The target is the RAMA domain-containing protein from Chitinophagaceae.

Target sequence: MSLSANTLKKTSITLKMLIDVGLLHAGQEIFCENPSIKGVINLDGSITVNVDGKDCHFEYLSGAARHIEKRSLNGWLYWHTSIEGEKFCIGSFRDQYLLNEKKPL

Starting nanobody, numbered sequentially from its first residue: QVQLQESGGGLVQPGGSLRLSCAASGSDISNYYMGWYRQAPGKQRELVAAISVTGYTNYADSVKGRFTISRDNAKNTVYLQMNSLKPEDTAVYYCTAIDLFRRKKYWGQGTQVTVSS

Structure prediction before any mutation:
């Protein structure tokens, strides 16, 4: 019995997919704290973060987080955004995608 | 849209316990990020606890180990179990629901919790 044939793996979900369904937007602001670093999610799902006044480009969230923290860590938990004053790790949007398993029409 | 109604507040002595309930109507909360905020007199409203659509929880440092947020999607209800209450927990407690897809935040009317000798 293959349950995986009907299950979308969490690790296969990209920022681009989240943008395509409207859960995130191109230009979506993201940030981390301690240190306080800001960035944006690009249309193609890559990330641009401002580190020490310089914009740095990364293909994925964990790569950007590793650049800052100098160790491997989960970028989906490291990076955050806000909705009406409430902070959400970016992984919250991936979790919502999995729950809905749908795209904007 | 979702409507939220809190209950379970009241007067309790320090060290006591209360369980707040947030009954939702108008929408199924299973797709909502749920939370509790509080506002003490003269202070800004602050996040106390939150629970994601998948069950991950987050707490303010001041309540960690004493408060527990939970959700019962079948009853369309969210709870805040508050143990080891202190006078500084005195506040109006508000339930919140956030629809991540529509980027909308909904608030309940609040319930008063008073911790006093």
């Amino acid at each position: 019995m293959s349950l995986s044939a009907n299950t979308l793996k969490k690790t296969s979900i990209t920022l681009k997919m989240l943008i395509d369904v409207g859960l995130l937007h191109a230009g979506q602001e993201i940030f981390c704290e301690n240190p306080s670093i800001k960035g944006v999610i690009n249309l193609d799902g890559s990330i641009t973060v401002n580190v020490d006044g310089k914009d740095c480009h990364f293909e994925y969230l964990s790569g950007a987080a590793r650049h800052i923290e100098k160790r491997s860590l989960n970028g989906w938990l490291y990076w955050h955004t806000s909705i009406e004053g409430e902070k959400f790790c970016i992984g919250s949007f991936r979790d919502q995608y999995l729950l809905n398993e749908k795209k904007p029409l | 849209q979702v409507q939220l109604q809190e209950s379970g507040g009241g007067l309790v002595q320090p060290g006591g316990s209360l369980r707040l309930s947030c009954a939702a109507s108008g929408s199924d909360i299973s797709n909502y990020y749920m939370g509790w905020y509080r506002q003490a007199p003269g202070k800004q409203r602050e996040l106390v606890a939150a629970i994601s659509v998948t069950g991950y929880t987050n707490y303010a440092d001041s309540v960690k180990g004493r408060f527990t947020i939970s959700r019962d999607n079948a009853k369309n209800t969210v709870y805040l179990q508050m143990n080891s209450l202190k006078p500084e927990d005195t506040a109006v407690y508000y339930c919140t629901a956030i629809d991540l897809f529509r980027r909308k935040k909904y608030w309940g009317q609040g319930t008063q919790v008073t911790v006093s000798s």

Every structure and every effect on binding described here comes from a structure prediction model, not from a laboratory test.

The first variant carries one edit to the parent sequence, the name used here for the best design so far: K to E at position 105, late in CDR3. What does swapping a positive side chain for a negative one do?

Result: The edit is computed to be strongly unfavorable, so K105 stays. In the parent sequence, K105 forms a salt bridge with target E86, while its backbone hydrogen-bonds to target E84. The model offers no trustworthy pose for E105. A likely reason is charge: a third acidic group would sit near two acidic target residues and repel them.

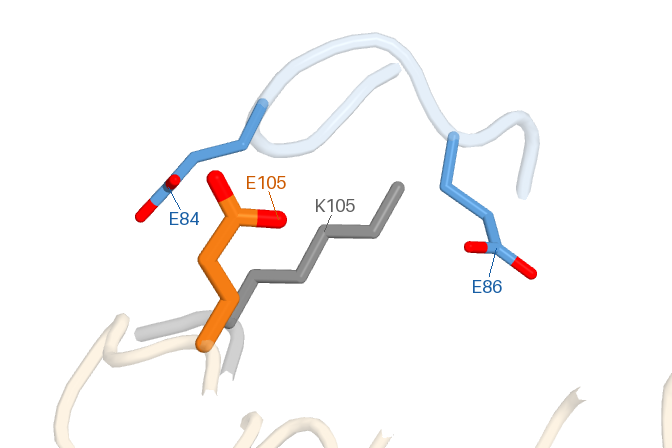
K to E at position 105, laid onto the earlier design's pose, with the old side chain in gray, the new one in orange and target residues E84 and E86 in blue. Each close-up shows one of several predicted models, with close polar atoms joined by dashes; the description keeps to bonds found in a majority of the models.

Next, Y to L at position 33, in CDR1. Can an aliphatic side chain replace an aromatic one that carries a hydroxyl?

Result: Predicted binding is far weaker, and Y33 is kept. Y33 lies against target E86 and F88, on a strand. With L33 the model settles on no reliable pose, so there are no new contacts to compare. The loss of two contacts does not by itself explain so large a drop.

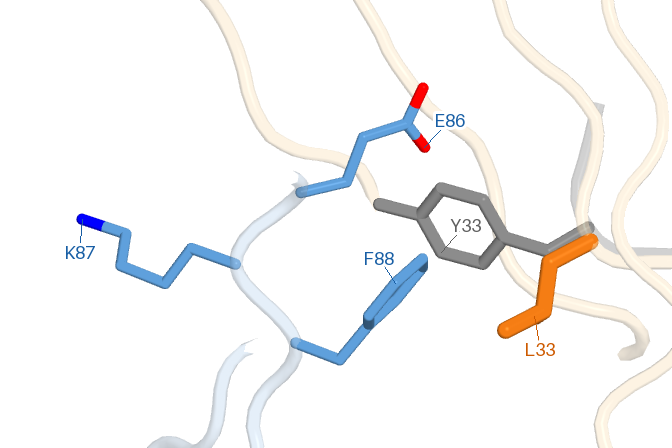
Y to L at position 33, with target residues E86, K87 and F88.

Four edits now arrive together: A to F at position 50 and V to A at position 53, both in CDR2, with F to V at position 101 and R to E at position 103, both in CDR3. How does the set fare?

Result: This variant is far inferior by the score, and none of its edits is carried forward. Beforehand, A50 only grazes target E86, V53 touches D95, Q96 and L99 on a target helix, and F101 meets target L23. R103 hydrogen-bonds to the backbone of target L23 and to target Q28, and also lies against I83 and F93. The variant has no dependable pose. Reversing the charge at 103 may contribute, but the four edits cannot be separated.

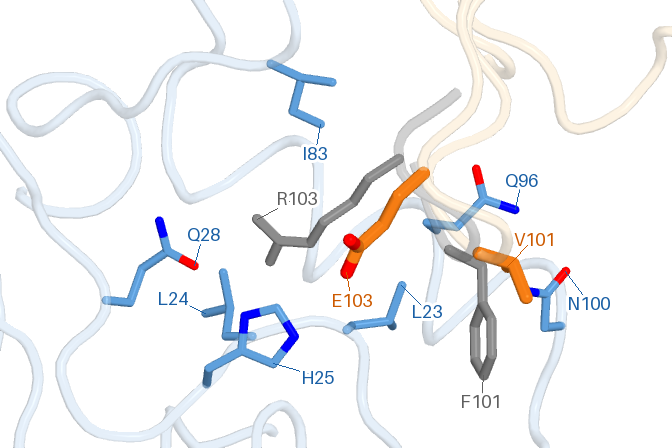
R to E at position 103 and F to V at position 101, laid onto the earlier design's pose, with target residues including L23, Q28, I83 and Q96.

Consider T to K at position 96, at the start of CDR3. Does a long, positively charged side chain suit this spot?

Result: The edit is expected to hurt, and T96 remains. T96 makes no lasting contact with the target, and K96 yields no pose to rely on. The contacts therefore give no explanation for the loss.

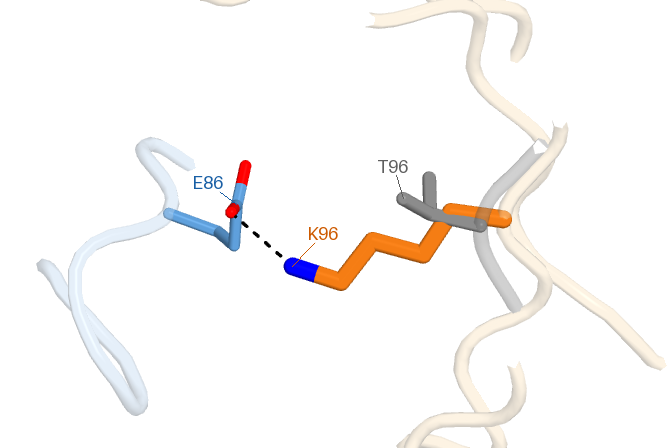
T to K at position 96, with target residue E86.

At position 98 in CDR3, the edit is I to H. What happens when a greasy side chain becomes a polar ring?

Result: The modelled interaction gets much weaker, so I98 stays. I98 rests against target I83, E86 and F88, and the model cannot place H98 with confidence. Histidine's polarity probably suits the hydrophobic I83 and F88 poorly.

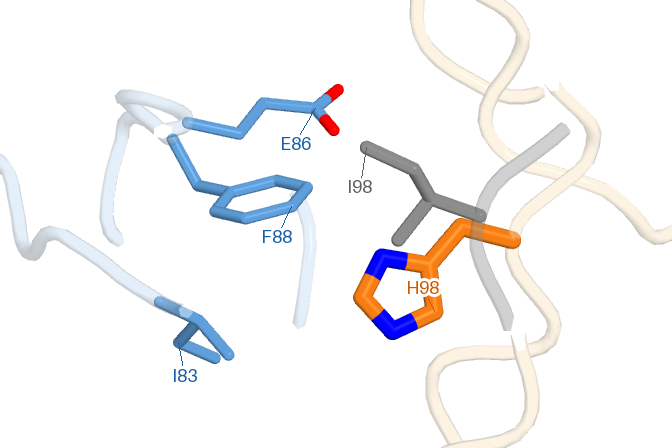
I to H at position 98, with target residues I83, E86 and F88.

The next variant has L to W at position 100, in the middle of CDR3. Is a bigger hydrophobic side chain an advantage here?

Result: No; it is computed to be highly unfavorable, and L100 is retained. L100 reaches target F88, S92, F93 and Q96, where a strand and a helix both contribute. No believable pose emerges for W100. Tryptophan is perhaps simply too large for the space leucine fills.

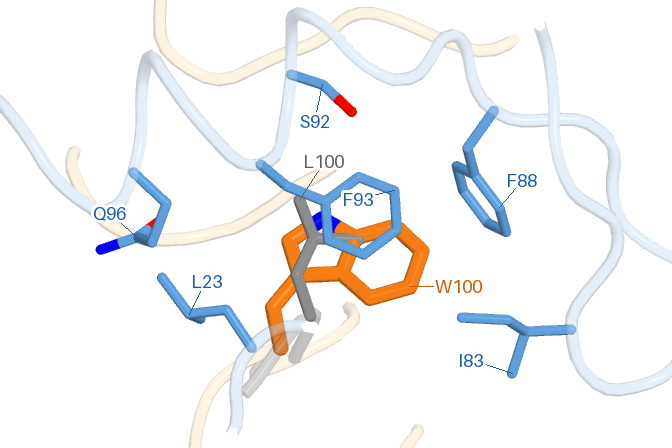
L to W at position 100, with target residues including F88, S92, F93 and Q96.

One position along, the edit is F to W at position 101. Does the same incoming side chain behave differently next door?

Result: The variant is superior by the score, and W101 joins the parent sequence. F101 touches only target L23. W101 touches V21, G22, L23, Q96 and N100 of the target and hydrogen-bonds to N100; binder N31 also gains a hydrogen bond to N100. The larger aromatic surface, with a polar ring nitrogen, plausibly accounts for the gain.

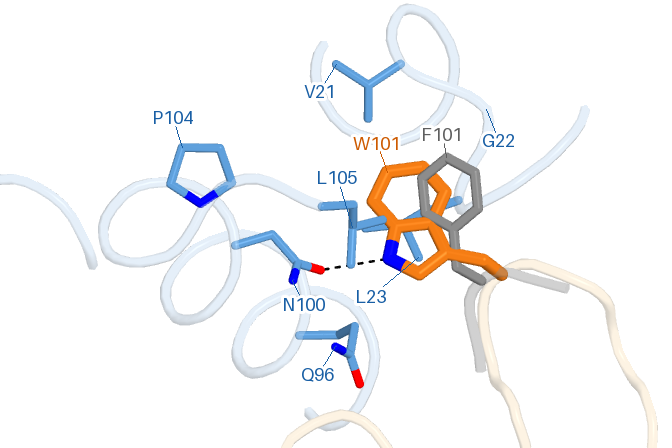
F to W at position 101, with target residues including V21, L23, Q96 and N100.

Back at position 98, the edit is I to V. Does trimming one carbon from this side chain matter?

Result: The edit is expected to help, and V98 is carried forward. I98 touches target I83, E86 and F88; V98 keeps I83 and F88 but leaves E86. Elsewhere, Y33 gains a contact and a hydrogen bond with target S92, and K105 gains contact with E86. A slightly smaller side chain may let its neighbors settle better, though this is only an inference.

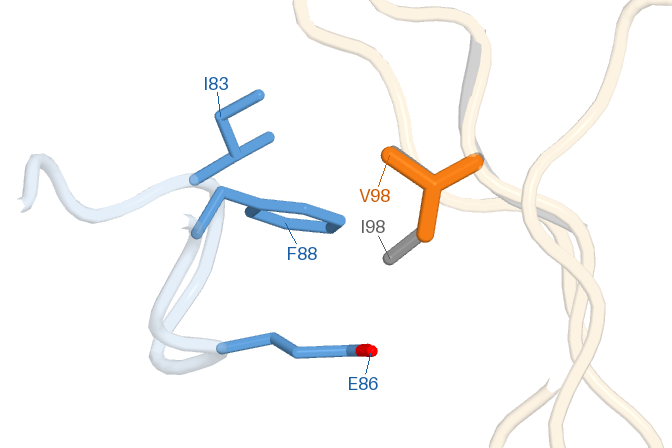
I to V at position 98, with target residues I83, E86 and F88.

Position 100 returns with L to G. Can the loop do without a side chain here?

Result: Predicted binding is far weaker, and L100 stays. In the current parent sequence L100 lies against target F88, S92 and F93. Glycine has no side chain with which to replace those contacts, and the model gives no secure pose.

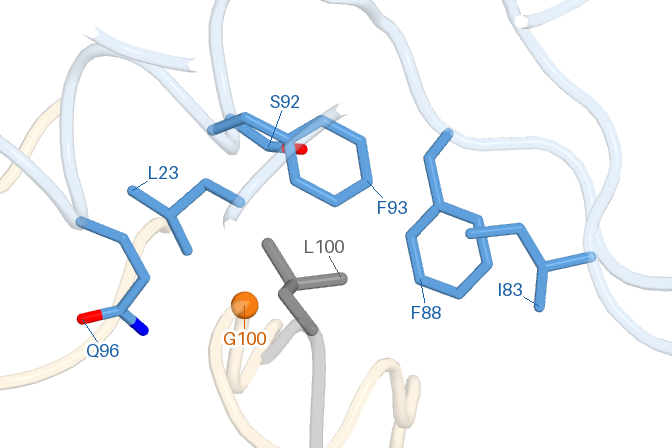
L to G at position 100, with target residues including F88, S92 and F93.

Another four edits come as a set: S to W at position 30 and Y to F at position 33 in CDR1, V to I at position 53 in CDR2, and W to M at position 101 in CDR3. Where does the balance fall?

Result: The score is essentially unchanged, so the parent sequence stands. W30 gains contact with target L99 and K103, and I53 reaches D95 and Q96 as well as L99. F33 still touches F88 and S92 but loses the hydrogen bond to S92. M101 keeps only L23 and Q96, giving up V21, G22, N100 and the hydrogen bond to N100. Gains and losses may offset one another, but no single edit can be judged.

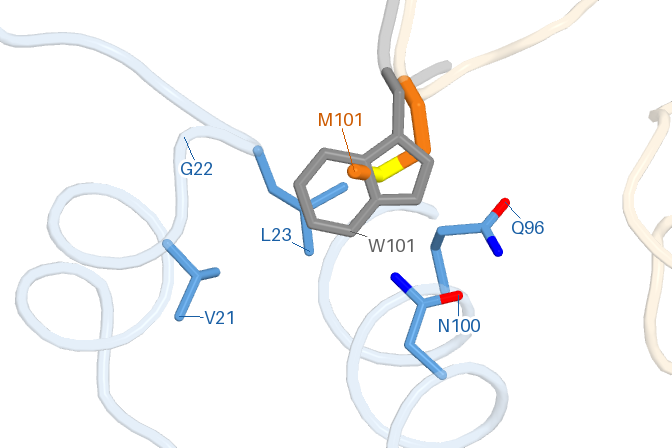
W to M at position 101, with target residues V21, G22, L23, Q96 and N100.

Now Y to T at position 33, alone. Is the aromatic ring needed in this context?

Result: The modelled interaction is about as strong as before, and Y33 remains. Y33 touches target F88 and S92 and hydrogen-bonds to S92, whereas T33 touches only F88. Binder L47, V53 and T54 pick up contacts with target E86, Q96 and D95 respectively, while W101 loses its hydrogen bond to N100. The new contacts may make up for those lost.

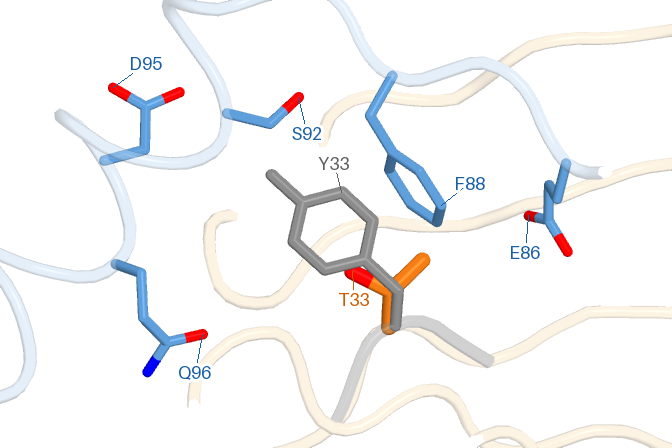
Y to T at position 33, with target residues including E86, F88 and S92.

The next set combines Y to D at position 33 with three CDR3 edits: V to A at position 98, L to F at position 100, and R to K at position 103. Does the interface tolerate all four?

Result: The variant is computed to be strongly unfavorable, and all four edits are dropped. Before them, Y33 meets F88 and S92, V98 meets I83 and F88, L100 meets F88, S92 and F93, and R103 hydrogen-bonds to Q28 and the backbone of L23, all on the target. The model finds no convincing pose afterward. Several established contacts are disturbed at once, so the damage cannot be assigned to one edit.

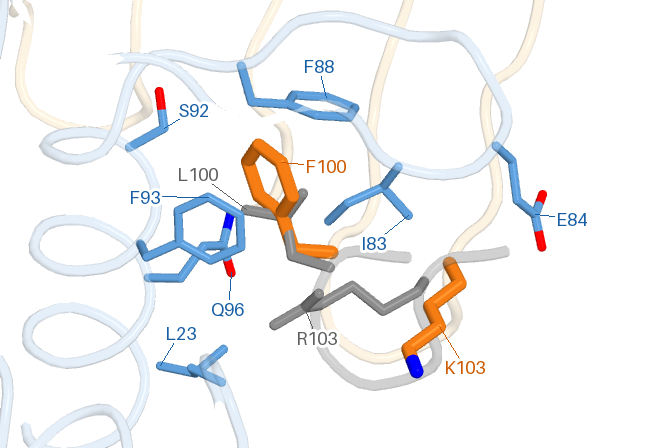
L to F at position 100 and R to K at position 103, with target residues including L23, F88, F93 and Q96.

Four more edits follow: S to Y at position 30 and Y to H at position 33 in CDR1, T to K at position 54 in CDR2, and K to R at position 105 in CDR3. Do they add up to a gain?

Result: By the score this variant is level with the parent sequence, which is kept. Y30 touches target L99 and K103 and hydrogen-bonds to the backbone of P104. H33 hydrogen-bonds to E86 and touches F88. K54 forms a salt bridge with D95, and R105 preserves the one with E86. Extra polar contacts evidently need not raise the score, perhaps because they carry costs that a contact list does not show.

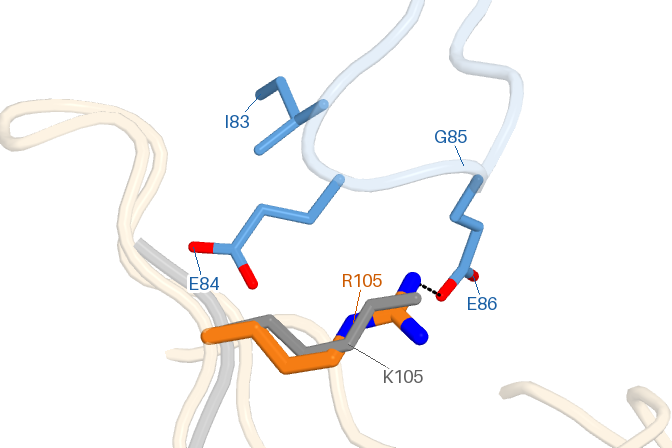
K to R at position 105, with target residues I83, E84, G85 and E86.

One of those edits is now tested alone: Y to H at position 33. How does it do without its companions?

Result: The edit is computed to be favorable, and H33 enters the parent sequence. Y33 contacts target F88 and S92 and hydrogen-bonds to S92; H33 contacts only F88, while binder T54 gains contact with D95. With fewer direct contacts at 33, the list does not explain the improvement.

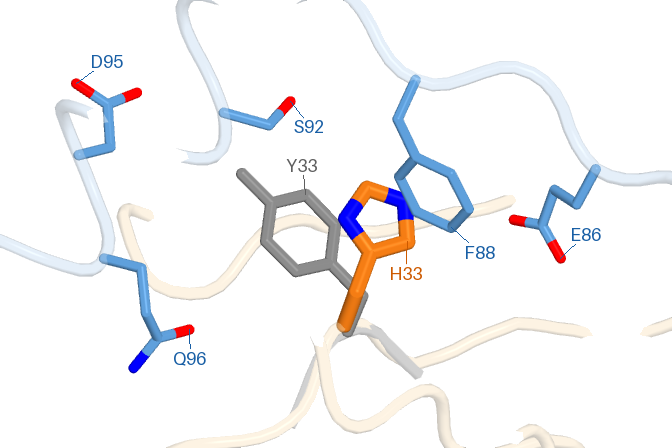
Y to H at position 33, with target residues including E86, F88 and S92.

This set makes three edits in and just after the CDR2 loop, T to V at position 54, Y to E at position 56 and N to S at position 58, plus R to Q at position 103 in CDR3. What is their joint effect?

Result: Predicted binding is stronger, and all four edits are carried forward. V54 still touches target D95. E56 comes close to D95, a pairing of like charges that looks unhelpful in isolation. Position 58 has no lasting target contact before or after. Q103 keeps every contact R103 had: the hydrogen bonds to Q28 and the backbone of L23, and the contacts with I83 and F93. This suggests that 103 needs polarity more than positive charge, but the source of the gain is not isolated.

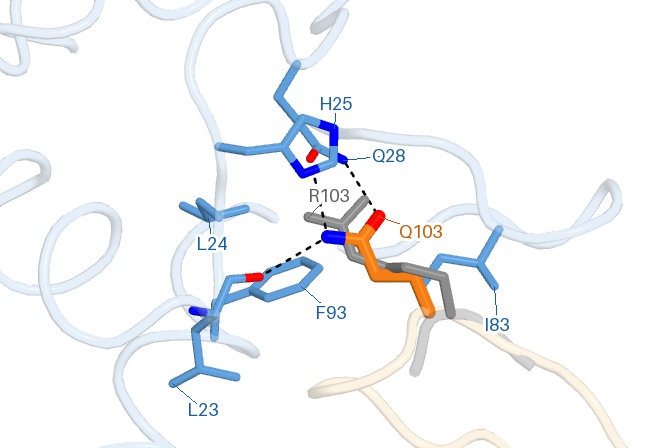
R to Q at position 103, with target residues including L23, Q28, I83 and F93.

In CDR1, the edit is S to T at position 30. Does one added methyl group change anything?

Result: Hardly; the score stays about the same, and S30 remains. S30 hydrogen-bonds to target K103, while T30 loses that bond and comes only marginally near L99. The hydrogen bond probably contributes little to the prediction.

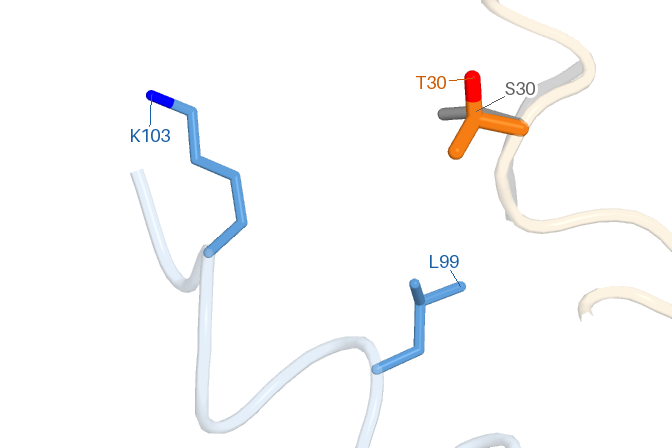
S to T at position 30, with target residues L99 and K103.

At position 103, the edit is Q to F. Can an aromatic side chain do this job?

Result: The variant is far inferior by the score, and Q103 stays. Q103 hydrogen-bonds to target Q28 and the backbone of L23. F103 has neither bond, although it touches I83, F88, S92, F93 and Q96. The whole binding pose also shifts, so the contacts do not compare one for one. Losing the polar group is a plausible cause.

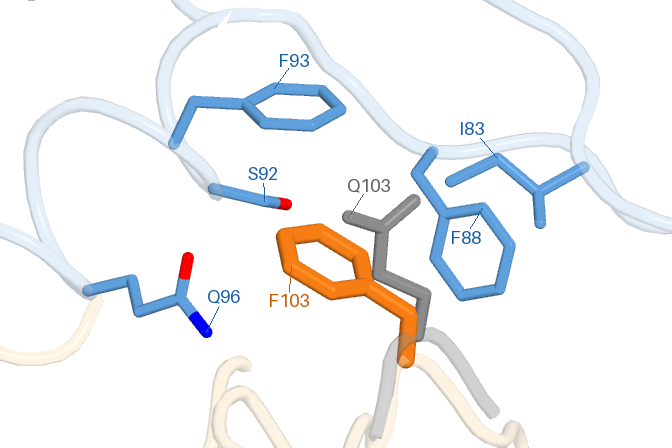
Q to F at position 103, with the old binder laid onto the new pose and target residues I83, F88, S92, F93 and Q96.

The next edit is W to I at position 101. Is a branched aliphatic side chain enough?

Result: It is expected to hurt, and W101 is kept. I101 retains target L23 and Q96 but loses V21, G22, N100 and the hydrogen bond to N100. Binder N31 also loses its hydrogen bond to N100, and L100 its contact with Q96. Isoleucine's smaller, nonpolar side chain probably cannot cover the same ground.

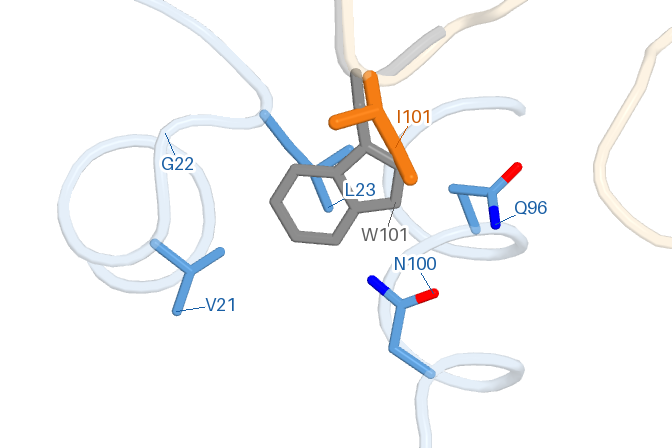
W to I at position 101, with target residues V21, G22, L23, Q96 and N100.

Finally, L to V at position 100. Does a modest trim work here?

Result: The modelled interaction gets much weaker, and L100 stays. V100 still touches target S92, F93 and Q96 but loses F88. N31 and W101 lose their hydrogen bonds to N100, and Y37 its contact with E86. Valine is likely too short to fill leucine's place.

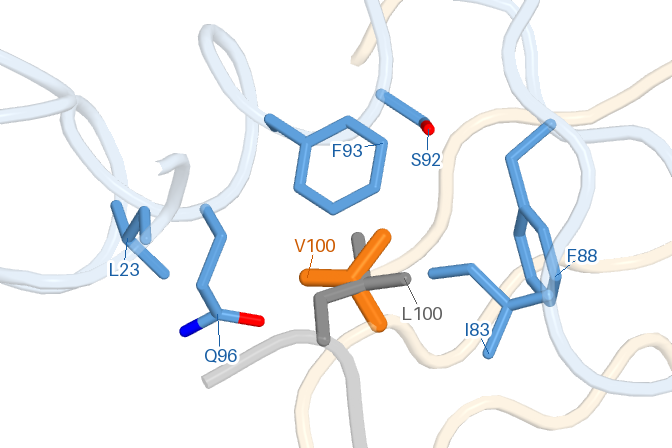
L to V at position 100, with target residues including F88, S92, F93 and Q96.

The best design is therefore the parent sequence as it now stands, with H33, V54, E56, S58, V98, W101 and Q103. It is predicted to bind far better than the starting nanobody.

Final sequence: QVQLQESGGGLVQPGGSLRLSCAASGSDISNYHMGWYRQAPGKQRELVAAISVVGETSYADSVKGRFTISRDNAKNTVYLQMNSLKPEDTAVYYCTAVDLWRQKKYWGQGTQVTVSS

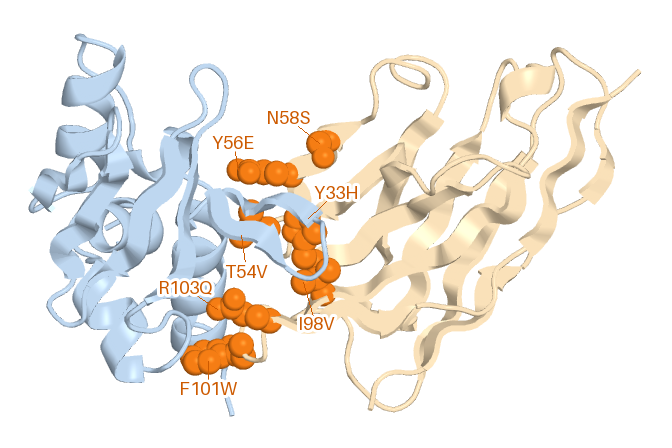
The whole final complex, with the target in pale blue, the binder in pale orange and the side chains that differ from the start as orange spheres.

What does this target want from a binder? The predictions favor a CDR3 that carries most of the interface. Position 100 calls for leucine: glycine, valine and tryptophan each fail alone, and phenylalanine fails within a set. Position 101 favors tryptophan, which spans target L23, Q96 and N100; phenylalanine and isoleucine score lower. Position 98 wants a compact hydrophobic side chain facing I83 and F88, with valine ahead of isoleucine and histidine a poor choice.

Position 103 appears to need a polar side chain that can hydrogen-bond to Q28 and the backbone of L23. Glutamine does so within a successful set, while phenylalanine fails alone. Glutamate and lysine appear only in failed sets, so their own effects are unknown. Position 105 needs a positive charge facing E84 and E86: lysine serves, arginine keeps the salt bridge in a set that scores level, and glutamate is to be avoided.

In CDR1, histidine is favored at 33, threonine is neutral, and leucine does badly in the starting design. Position 30 is forgiving: threonine changes little alone, and tryptophan and tyrosine occur in sets that score level. In CDR2, V53 and V54 lie along the helix near D95, but the benefit of the edits at 54, 56 and 58 is known only jointly with the one at 103. E56 deserves caution because it sits near the like-charged D95. Lysine at 96 is also best avoided, though the contacts do not say why.